# Nanobody design against a DUF1810 domain-containing protein

The site on this DUF1810 domain-containing protein from Bacteroidota posed a mixed chemical problem. Aromatic and other nonpolar side chains lay among charged residues and exposed backbone on a largely helical surface. A binder had to cover the greasy patches while leaving the polar groups with either water or a hydrogen-bonding partner.

Target sequence: MVKATALTEIKSGRKRSHWMWYVFPQIAGLGCSDMAKGYAIADLAEATDYLAHPVPGKRIKEITAALLGLDSHNAPQVMDNPDDLKLRPSMTLFALVEGAGSVLEAVLKKYFDGHKDQATIQLIR

Starting nanobody (VHH): QVQLQESGGGLVQPGGSLRLSCAASGSVSSENPMGWYRQAPGKQREQVATIKFLGSTNYADSVKGRFTISRDNAKNTVYLQMNSLKPEDTAVYYCNAQVAYDDEPPYDSWGQGTQVTVSS

Predicted complex (target, then binder):
Amino acid sequence: MVKATALTEIKSGRKRSHWMWYVFPQIAGLGCSDMAKGYAIADLAEATDYLAHPVPGKRIKEITAALLGLDSHNAPQVMDNPDDLKLRPSMTLFALVEGAGSVLEAVLKKYFDGHKDQATIQLIR
Amino acid sequence: QVQLQESGGGLVQPGGSLRLSCAASGSVSSENPMGWYRQAPGKQREQVATIKFLGSTNYADSVKGRFTISRDNAKNTVYLQMNSLKPEDTAVYYCNAQVAYDDEPPYDSWGQGTQVTVSS
Repeated sequence: MVKATALTEIKSGRKRSHWMWYVFPQIAGLGCSDMAKGYAIADLAEATDYLAHPVPGKRIKEITAALLGLDSHNAPQVMDNPDDLKLRPSMTLFALVEGAGSVLEAVLKKYFDGHKDQATIQLIR
Repeated sequence: QVQLQESGGGLVQPGGSLRLSCAASGSVSSENPMGWYRQAPGKQREQVATIKFLGSTNYADSVKGRFTISRDNAKNTVYLQMNSLKPEDTAVYYCNAQVAYDDEPPYDSWGQGTQVTVSS
């Protein structure tokens, strides 16, 4: 059963709960905590499998699409600190997956002026 | 509520093998990273092996090539196959799950541990 908490909160304009870890994972090597390491995506092949998966892949795409529907362009306002700092790395990672679609790039453009997270790009190479 | 139950520990001679099992119940799913940690008397708990949702693994250098972590998602169970055991592998082995699916702050869940003793 897919939890609706993350989608509901983003549609209302603000993240309030602790779902960032499993909705927007980052490339391995960025986070220092045990939790960040445990939820990290190892490489682009794993990112591809993540997006293709019927549960987490559908979930990240739905919530990303909801982020595009918000009036706000302010990631700290929507995601709160420090989770706003995790959105750009996550979107950068998944946008590099072939066939990922335009939604991920659109979030980068809307909230980050299209600037990708360079640390993520270097760790993928 | 998450509950982790380890089994498979015991006494074994150097060079022997053991297979640890950790059955997870409650709200743990295949999306939660799981792993094995160990603690010898007087030492800090250390990571032995971890396995992520999509199957990628990580091992402590001291066990690479000898230990293998695997996961049976249908049974919600994680295994640690330990081959070529050495006396320095003697420790209490703990199963871990990193729970982050509910409204609470994410937390580590731990089993009660299973003793592994490698002795002549």

All structures and outcomes here were computed, and none was confirmed by experiment. Numbering ran sequentially along each chain and followed no antibody scheme.

In the starting model, CDR1 lay against target G38 and Y39 and formed a salt bridge to target R59. CDR2 reached from target G38 to P56, while CDR3 met target H18, W21, Y22, D34, M35 and Y39. At each step a script made one or more swaps in the template, meaning the best nanobody design so far.

Step 1. Predicted affinity after A100D and D103G was reduced, and the starting design remained the template. In CDR3, A100 had rested against target Y22 and D103 had grazed target H18. The variant could not be placed reliably. A carboxylate against an aromatic ring may have been costly, or glycine may have loosened the loop.

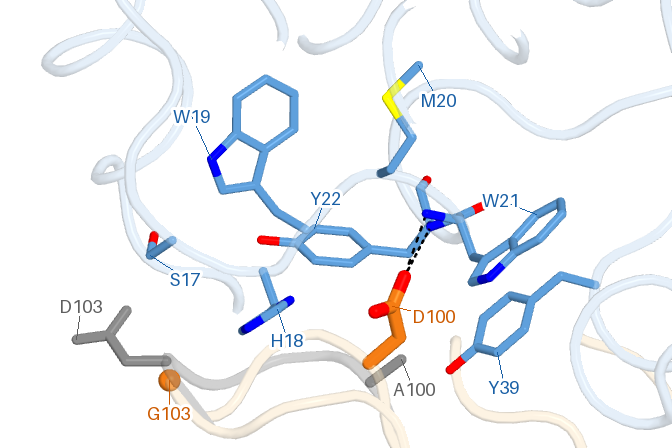
A100D and D103G near target H18, W21 and Y22, with old side chains in gray, new ones in orange and target residues in blue. In every panel, a dashed line is a polar contact in that particular model; the text follows the consensus of the predictions, so the two can differ.

Step 2. K52E with Y101F was evaluated for binding, and the computed call was unfavorable, so neither was kept. K52 in CDR2 had lain against target G38 and hydrogen-bonded to the backbone of target A40, whereas Y101 in CDR3 had been peripheral. No dependable complex emerged. Glutamate cannot donate a hydrogen bond as lysine does, which made K52E the likelier cause.

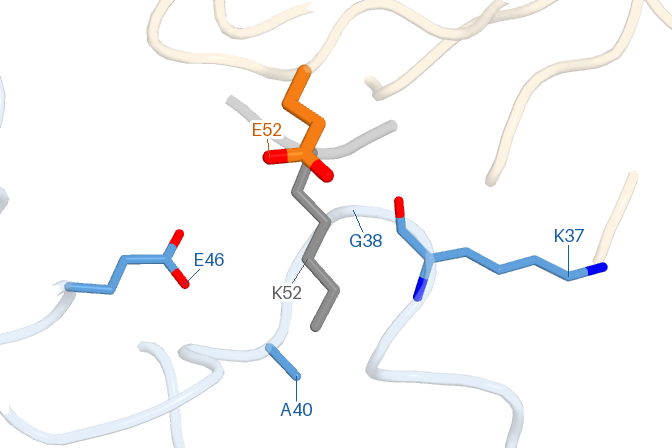
K52E beside target K37, G38, A40 and E46.

Step 3. The K52R, D102I variant was predicted to bind more strongly than the template and replaced it. R52 kept the lysine's contacts and added a hydrogen bond to the backbone of target K37. In CDR3, D102 had only brushed target H18, while I102 bonded to it backbone to backbone and packed against target M1, V2 and T5. Either arginine's extra donors or isoleucine's nonpolar surface could have supplied the gain.

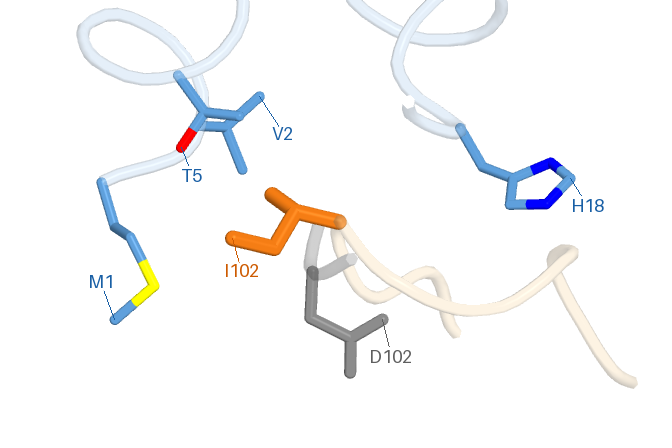
D102I with target M1, V2, T5 and H18.

Step 4. Modelled affinity after P33D, G55S and Y101K was greatly reduced, and the template stood. P33 in CDR1 had sat against target G38 and Y39, while G55 and Y101 had made only glancing contacts. A charge in place of the proline seemed the most suspect change, but there was no trustworthy pose to examine.

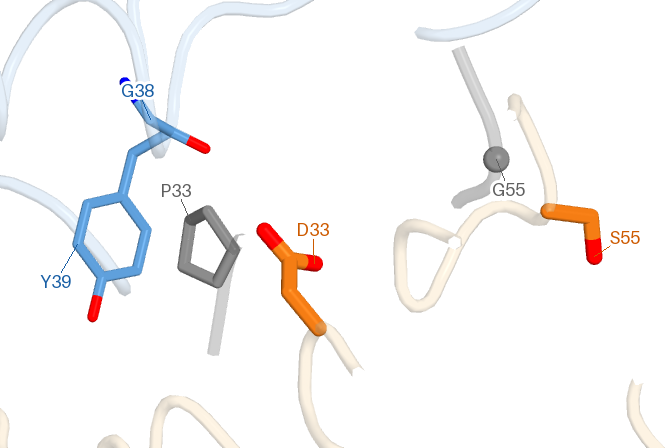
P33D and G55S, shown with target G38 and Y39.

Step 5. For Q98M, E104R and D108Q, the predicted effect on binding was favorable, and all three CDR3 swaps were kept. M98 gave up glutamine's hydrogen bond to the backbone of target D34, but lay across target D34, M35 and G38 and retained its own backbone bond to target Y39. R104 and Q108 stayed marginal, and binder E31 and N32 gained contact with target Y22. Better packing, or less negative charge near target D34, may have helped.

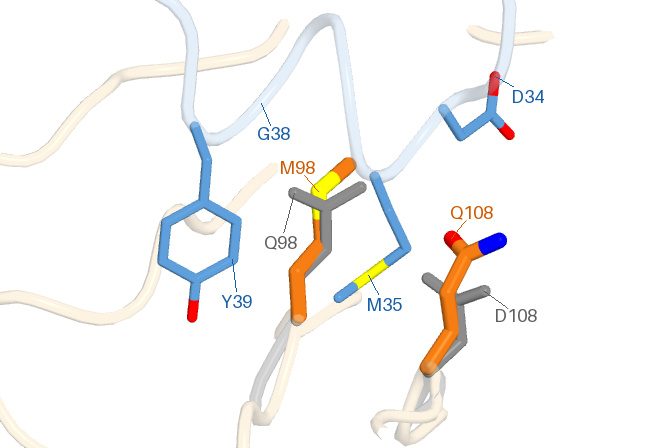
Q98M and D108Q near target D34, M35, G38 and Y39.

Step 6. The P33D variant was a far weaker predicted binder than the template and was dropped. Proline's fit against target G38 and Y39 gave way to a complex that could not be modelled with confidence. This swap alone was therefore enough for a large loss, probably because it put a charge where a compact nonpolar ring had excluded water.

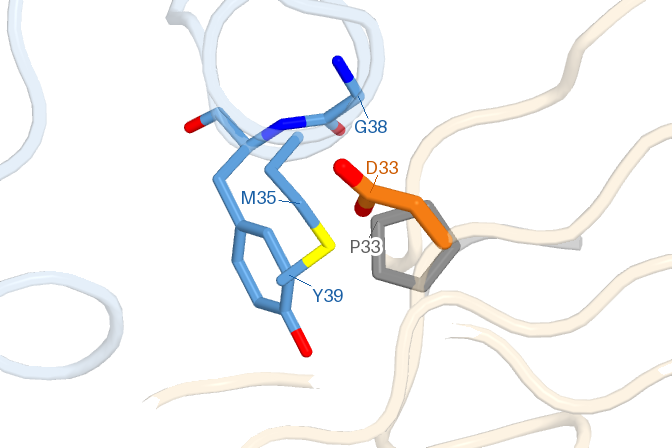
P33D laid onto the earlier design's pose, with target M35, G38 and Y39.

Step 7. Expected affinity after M98Q and A100P fell sharply, leaving the template unchanged. Q98 recovered its bond to the backbone of target D34 but lost target G38 and Y39. P100 still touched target Y22, without alanine's backbone bond to it or its contact with target W21. Proline's lack of an amide hydrogen could explain the missing bond, though either swap may have contributed.

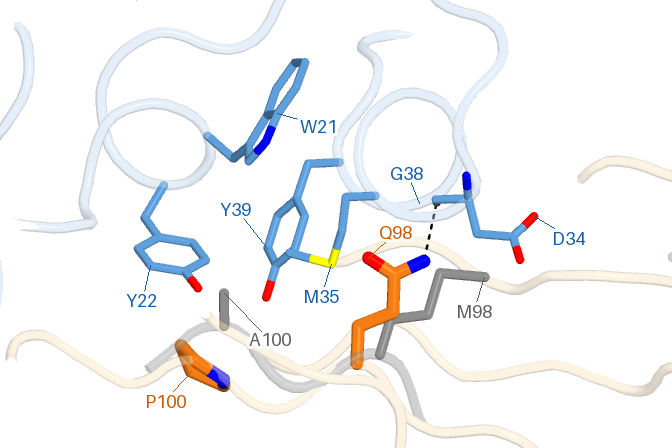
M98Q and A100P among target W21, Y22, D34, G38 and Y39.

Step 8. The computed call on F53W with D103S was unfavorable, and both were discarded. In CDR2, W53 kept phenylalanine's contacts with target H53 and P56 and reached target Y50, while S103 stayed at the fringe near target H18. Binder R52 gained a salt bridge to target E46, but framework Y37 lost its hydrogen bond to target D34. The larger ring may have shifted the nanobody.

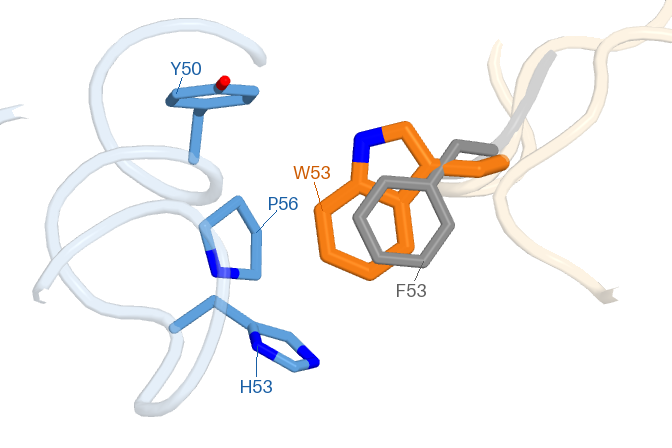
F53W against target Y50, H53 and P56.

Step 9. The E31S, G55S variant was modelled as a much weaker binder and was not kept. E31 in CDR1 had met target Y22 and paired with target R59, whereas S31 only skimmed target Y39. S55 found no consistent partner. Hydrogen bonds from binder N32, Y37 and R52 also disappeared as other contacts formed, suggesting a wider rearrangement, perhaps because CDR2 needed glycine's flexibility.

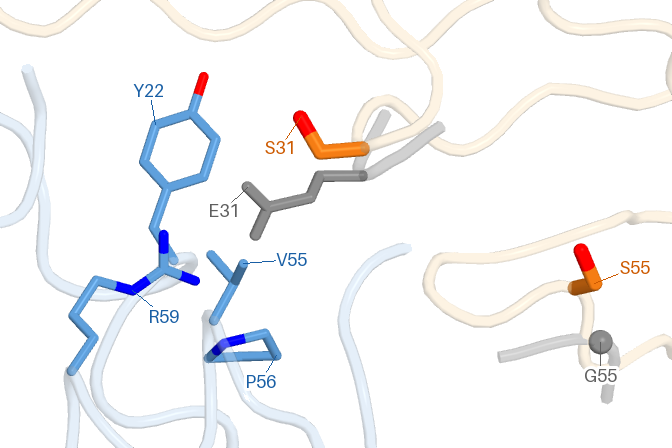
E31S and G55S, shown with target Y22, V55, P56 and R59.

Step 10. Predicted affinity after N58D was improved, and the swap entered the template. N58 in CDR2 had lacked a stable partner, and D58 came just within reach of target K37, so charge attraction was a plausible cause. Binder S56 gained a backbone hydrogen bond to target E46, but E31 and N32 let go of target Y22, and R52 lost its bond to target A40. The contacts explained the gain only in part.

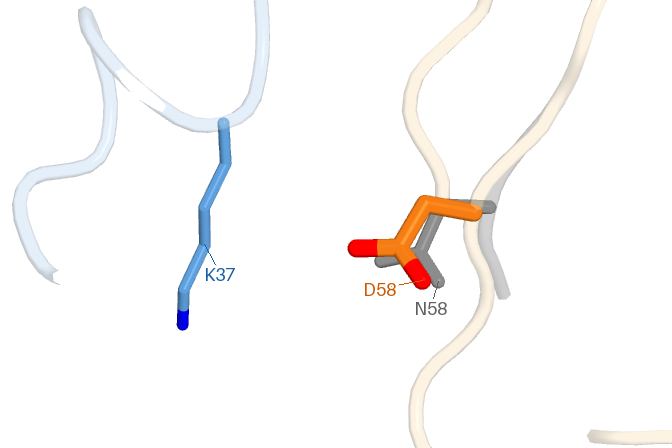
N58D near target K37.

Step 11. N32Y with D103H received a favorable binding prediction, and both were carried forward. Y32 lost asparagine's hydrogen bond to target Y39, and H103 lightly met target A4, S17 and H18. Binder R52 settled against target A40, while I102 gained target S17 and took over from A100 in bonding to target Y22. The benefit may thus have been indirect, and it came despite the loss of the salt bridge from E31 to target R59.

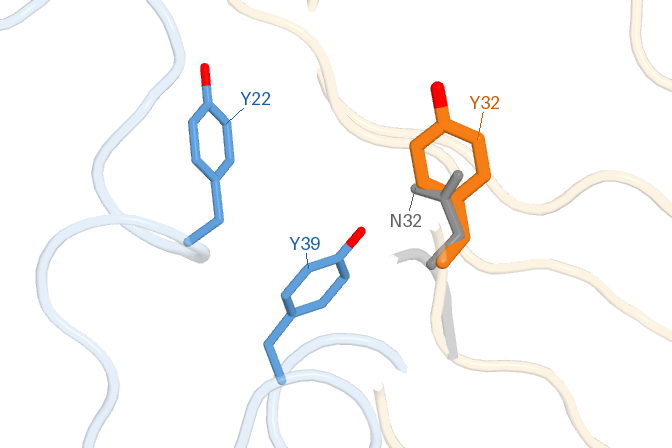
N32Y beside target Y22 and Y39.

Step 12. The H103D, Q108D variant was a weaker predicted binder, so these reversions were rejected. In the template, Q108 had leaned on target D34 and hydrogen-bonded to it. D108 did neither, consistent with repulsion between carboxylates. D103 also withdrew from target A4 and S17, so the loss could not be assigned to one position.

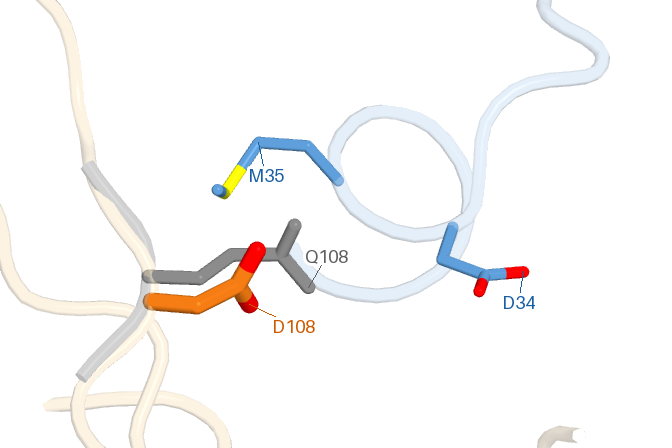
Q108D with target D34 and M35.

Step 13. Computed affinity after S56Q was greatly reduced, and serine stayed. S56 in CDR2 had hydrogen-bonded to target E46, whereas Q56 merely rested against target A42 and E46. Binder L54 lost target E46, and R52 shifted its bond from the backbone of target K37 to that of A40. The E31 salt bridge returned without rescuing the design. A short hydroxyl side chain apparently suited this spot.

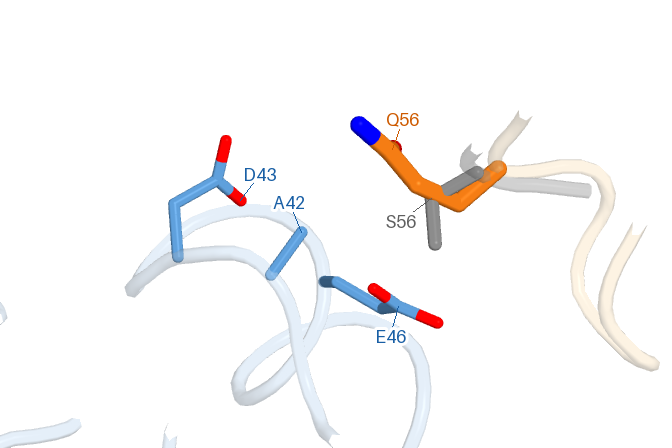
S56Q next to target A42, D43 and E46.

Step 14. For S56A with P106L, the modelled effect on binding was strongly unfavorable, and the template held. A56 lacked the hydroxyl that had bonded to target E46, and binder L54 again lost that residue. In CDR3, L106 kept proline's contacts with target W21 and M35 and added target Y22 and Y39. The missing bond echoed step 13, although losing proline's rigidity may also have mattered.

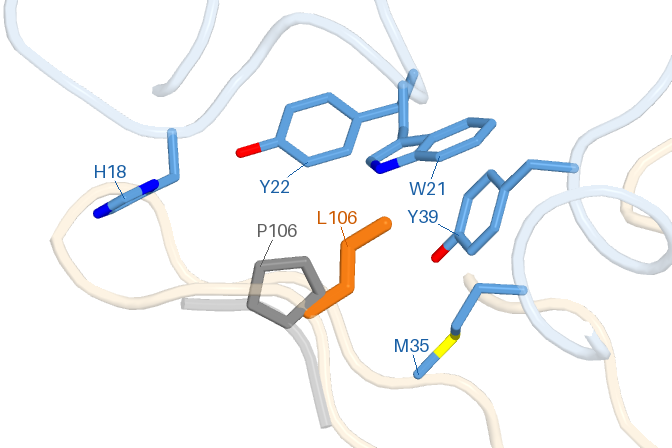
P106L among target H18, W21, Y22, M35 and Y39.

Step 15. The Y101T, I102P variant was about equal to the template in predicted binding and was not adopted. T101 remained peripheral. P102 touched target V2 in place of T5, S17 and W19 and lost the bond to target Y22, but preserved the backbone pairing with target H18. That pairing may have mattered more than the exact side-chain fit.

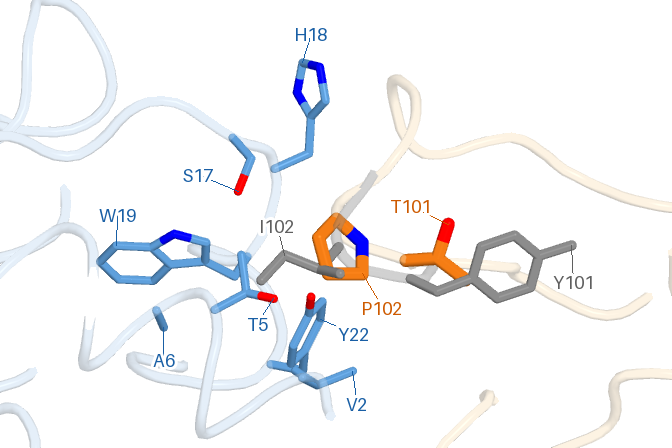
I102P and Y101T near target V2, T5, S17, H18, W19 and Y22.

Step 16. Expected affinity after P33F and R104N was much lower, and neither swap was retained. F33 touched target G38 but no longer Y39, and binder M98 lost its hold on both. N104, like arginine, only grazed target H18. The bulky ring probably crowded this patch, suggesting that position 33 was sensitive to size as well as charge.

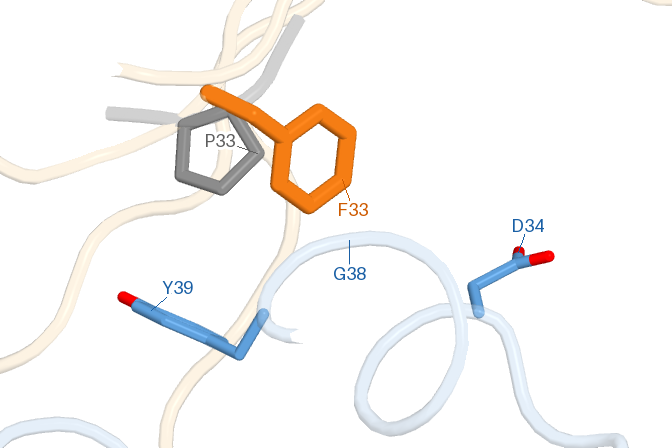
P33F beside target D34, G38 and Y39.

Step 17. The computed verdict on Y32R, R52Y and L54S was strongly unfavorable, and the template was kept. Y32 had been marginal, but R52 had engaged target K37, G38 and A40, and L54 had covered target E46, D49 and Y50. No reliable pose was found, plausibly because CDR2 lost arginine's donors and leucine's packing at once.

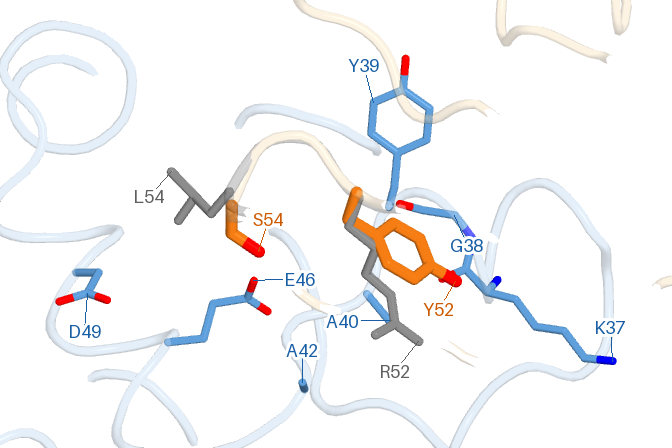
R52Y and L54S laid onto the earlier design's pose, with target K37, G38, A40, E46 and D49.

Step 18. The M98E, V99I variant was predicted to bind far more weakly and was set aside. E98 kept methionine's contacts with target D34, M35 and Y39 but lost target G38, while I99 stayed as loosely engaged as valine. An acid pressed against target D34 was the likeliest cause, although it was not tested alone.

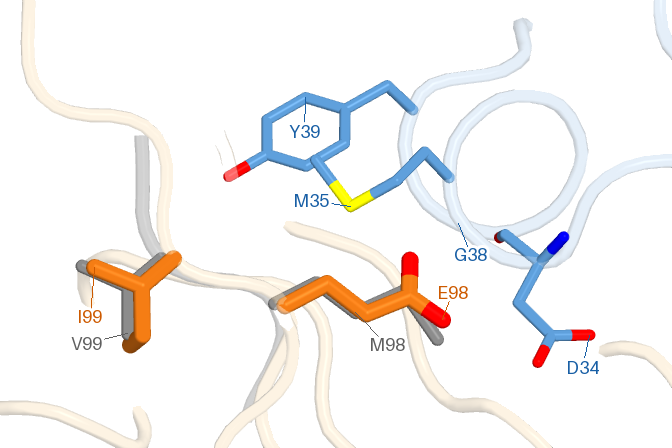
M98E and V99I with target D34, M35, G38 and Y39.

The best design was the template from step 11, carrying N32Y, K52R, N58D, Q98M, D102I, D103H, E104R and D108Q. It was predicted to bind far better than the start, and its interface was modelled with confidence.

Final sequence: QVQLQESGGGLVQPGGSLRLSCAASGSVSSEYPMGWYRQAPGKQREQVATIRFLGSTDYADSVKGRFTISRDNAKNTVYLQMNSLKPEDTAVYYCNAMVAYIHRPPYQSWGQGTQVTVSS

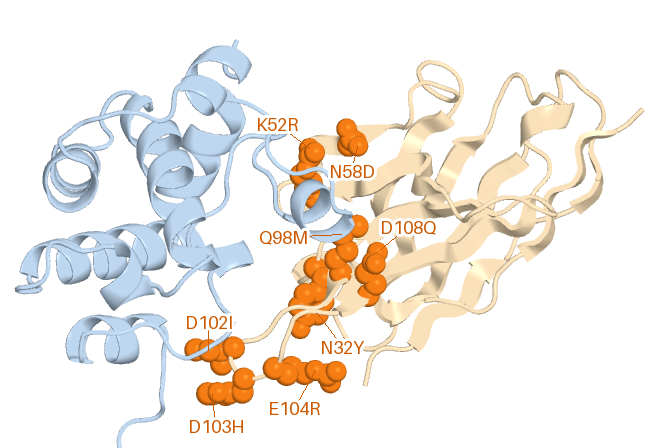
The final complex, with the target in pale blue, the binder in pale orange and side chains that differ from the start as orange spheres.

Overall, the predictions favored close, uncharged packing over target G38 and Y39, supplied by a compact proline at binder position 33 and a flexible methionine at 98. In CDR2 they favored arginine at 52 to reach the target backbone, serine at 56 to bond to target E46, and aspartate at 58 near target K37, with F53 and L54 providing nonpolar cover. Target D34 was best met by neutral hydrogen-bonding side chains, binder Y37 and Q108. In CDR3, A100, P105 and P106 covered the target's aromatic residues, and nonpolar isoleucine or proline at 102 supported the backbone pairing with target H18.

The predictions disfavored acids at binder positions 33, 52, 98, 100 and 108, larger rings at 33 and 53, and replacement of S56, even when a variant gained other contacts. Only P33D, S56Q and N58D were tested singly, so the remaining preferences were inferences from combined swaps and modelled contacts.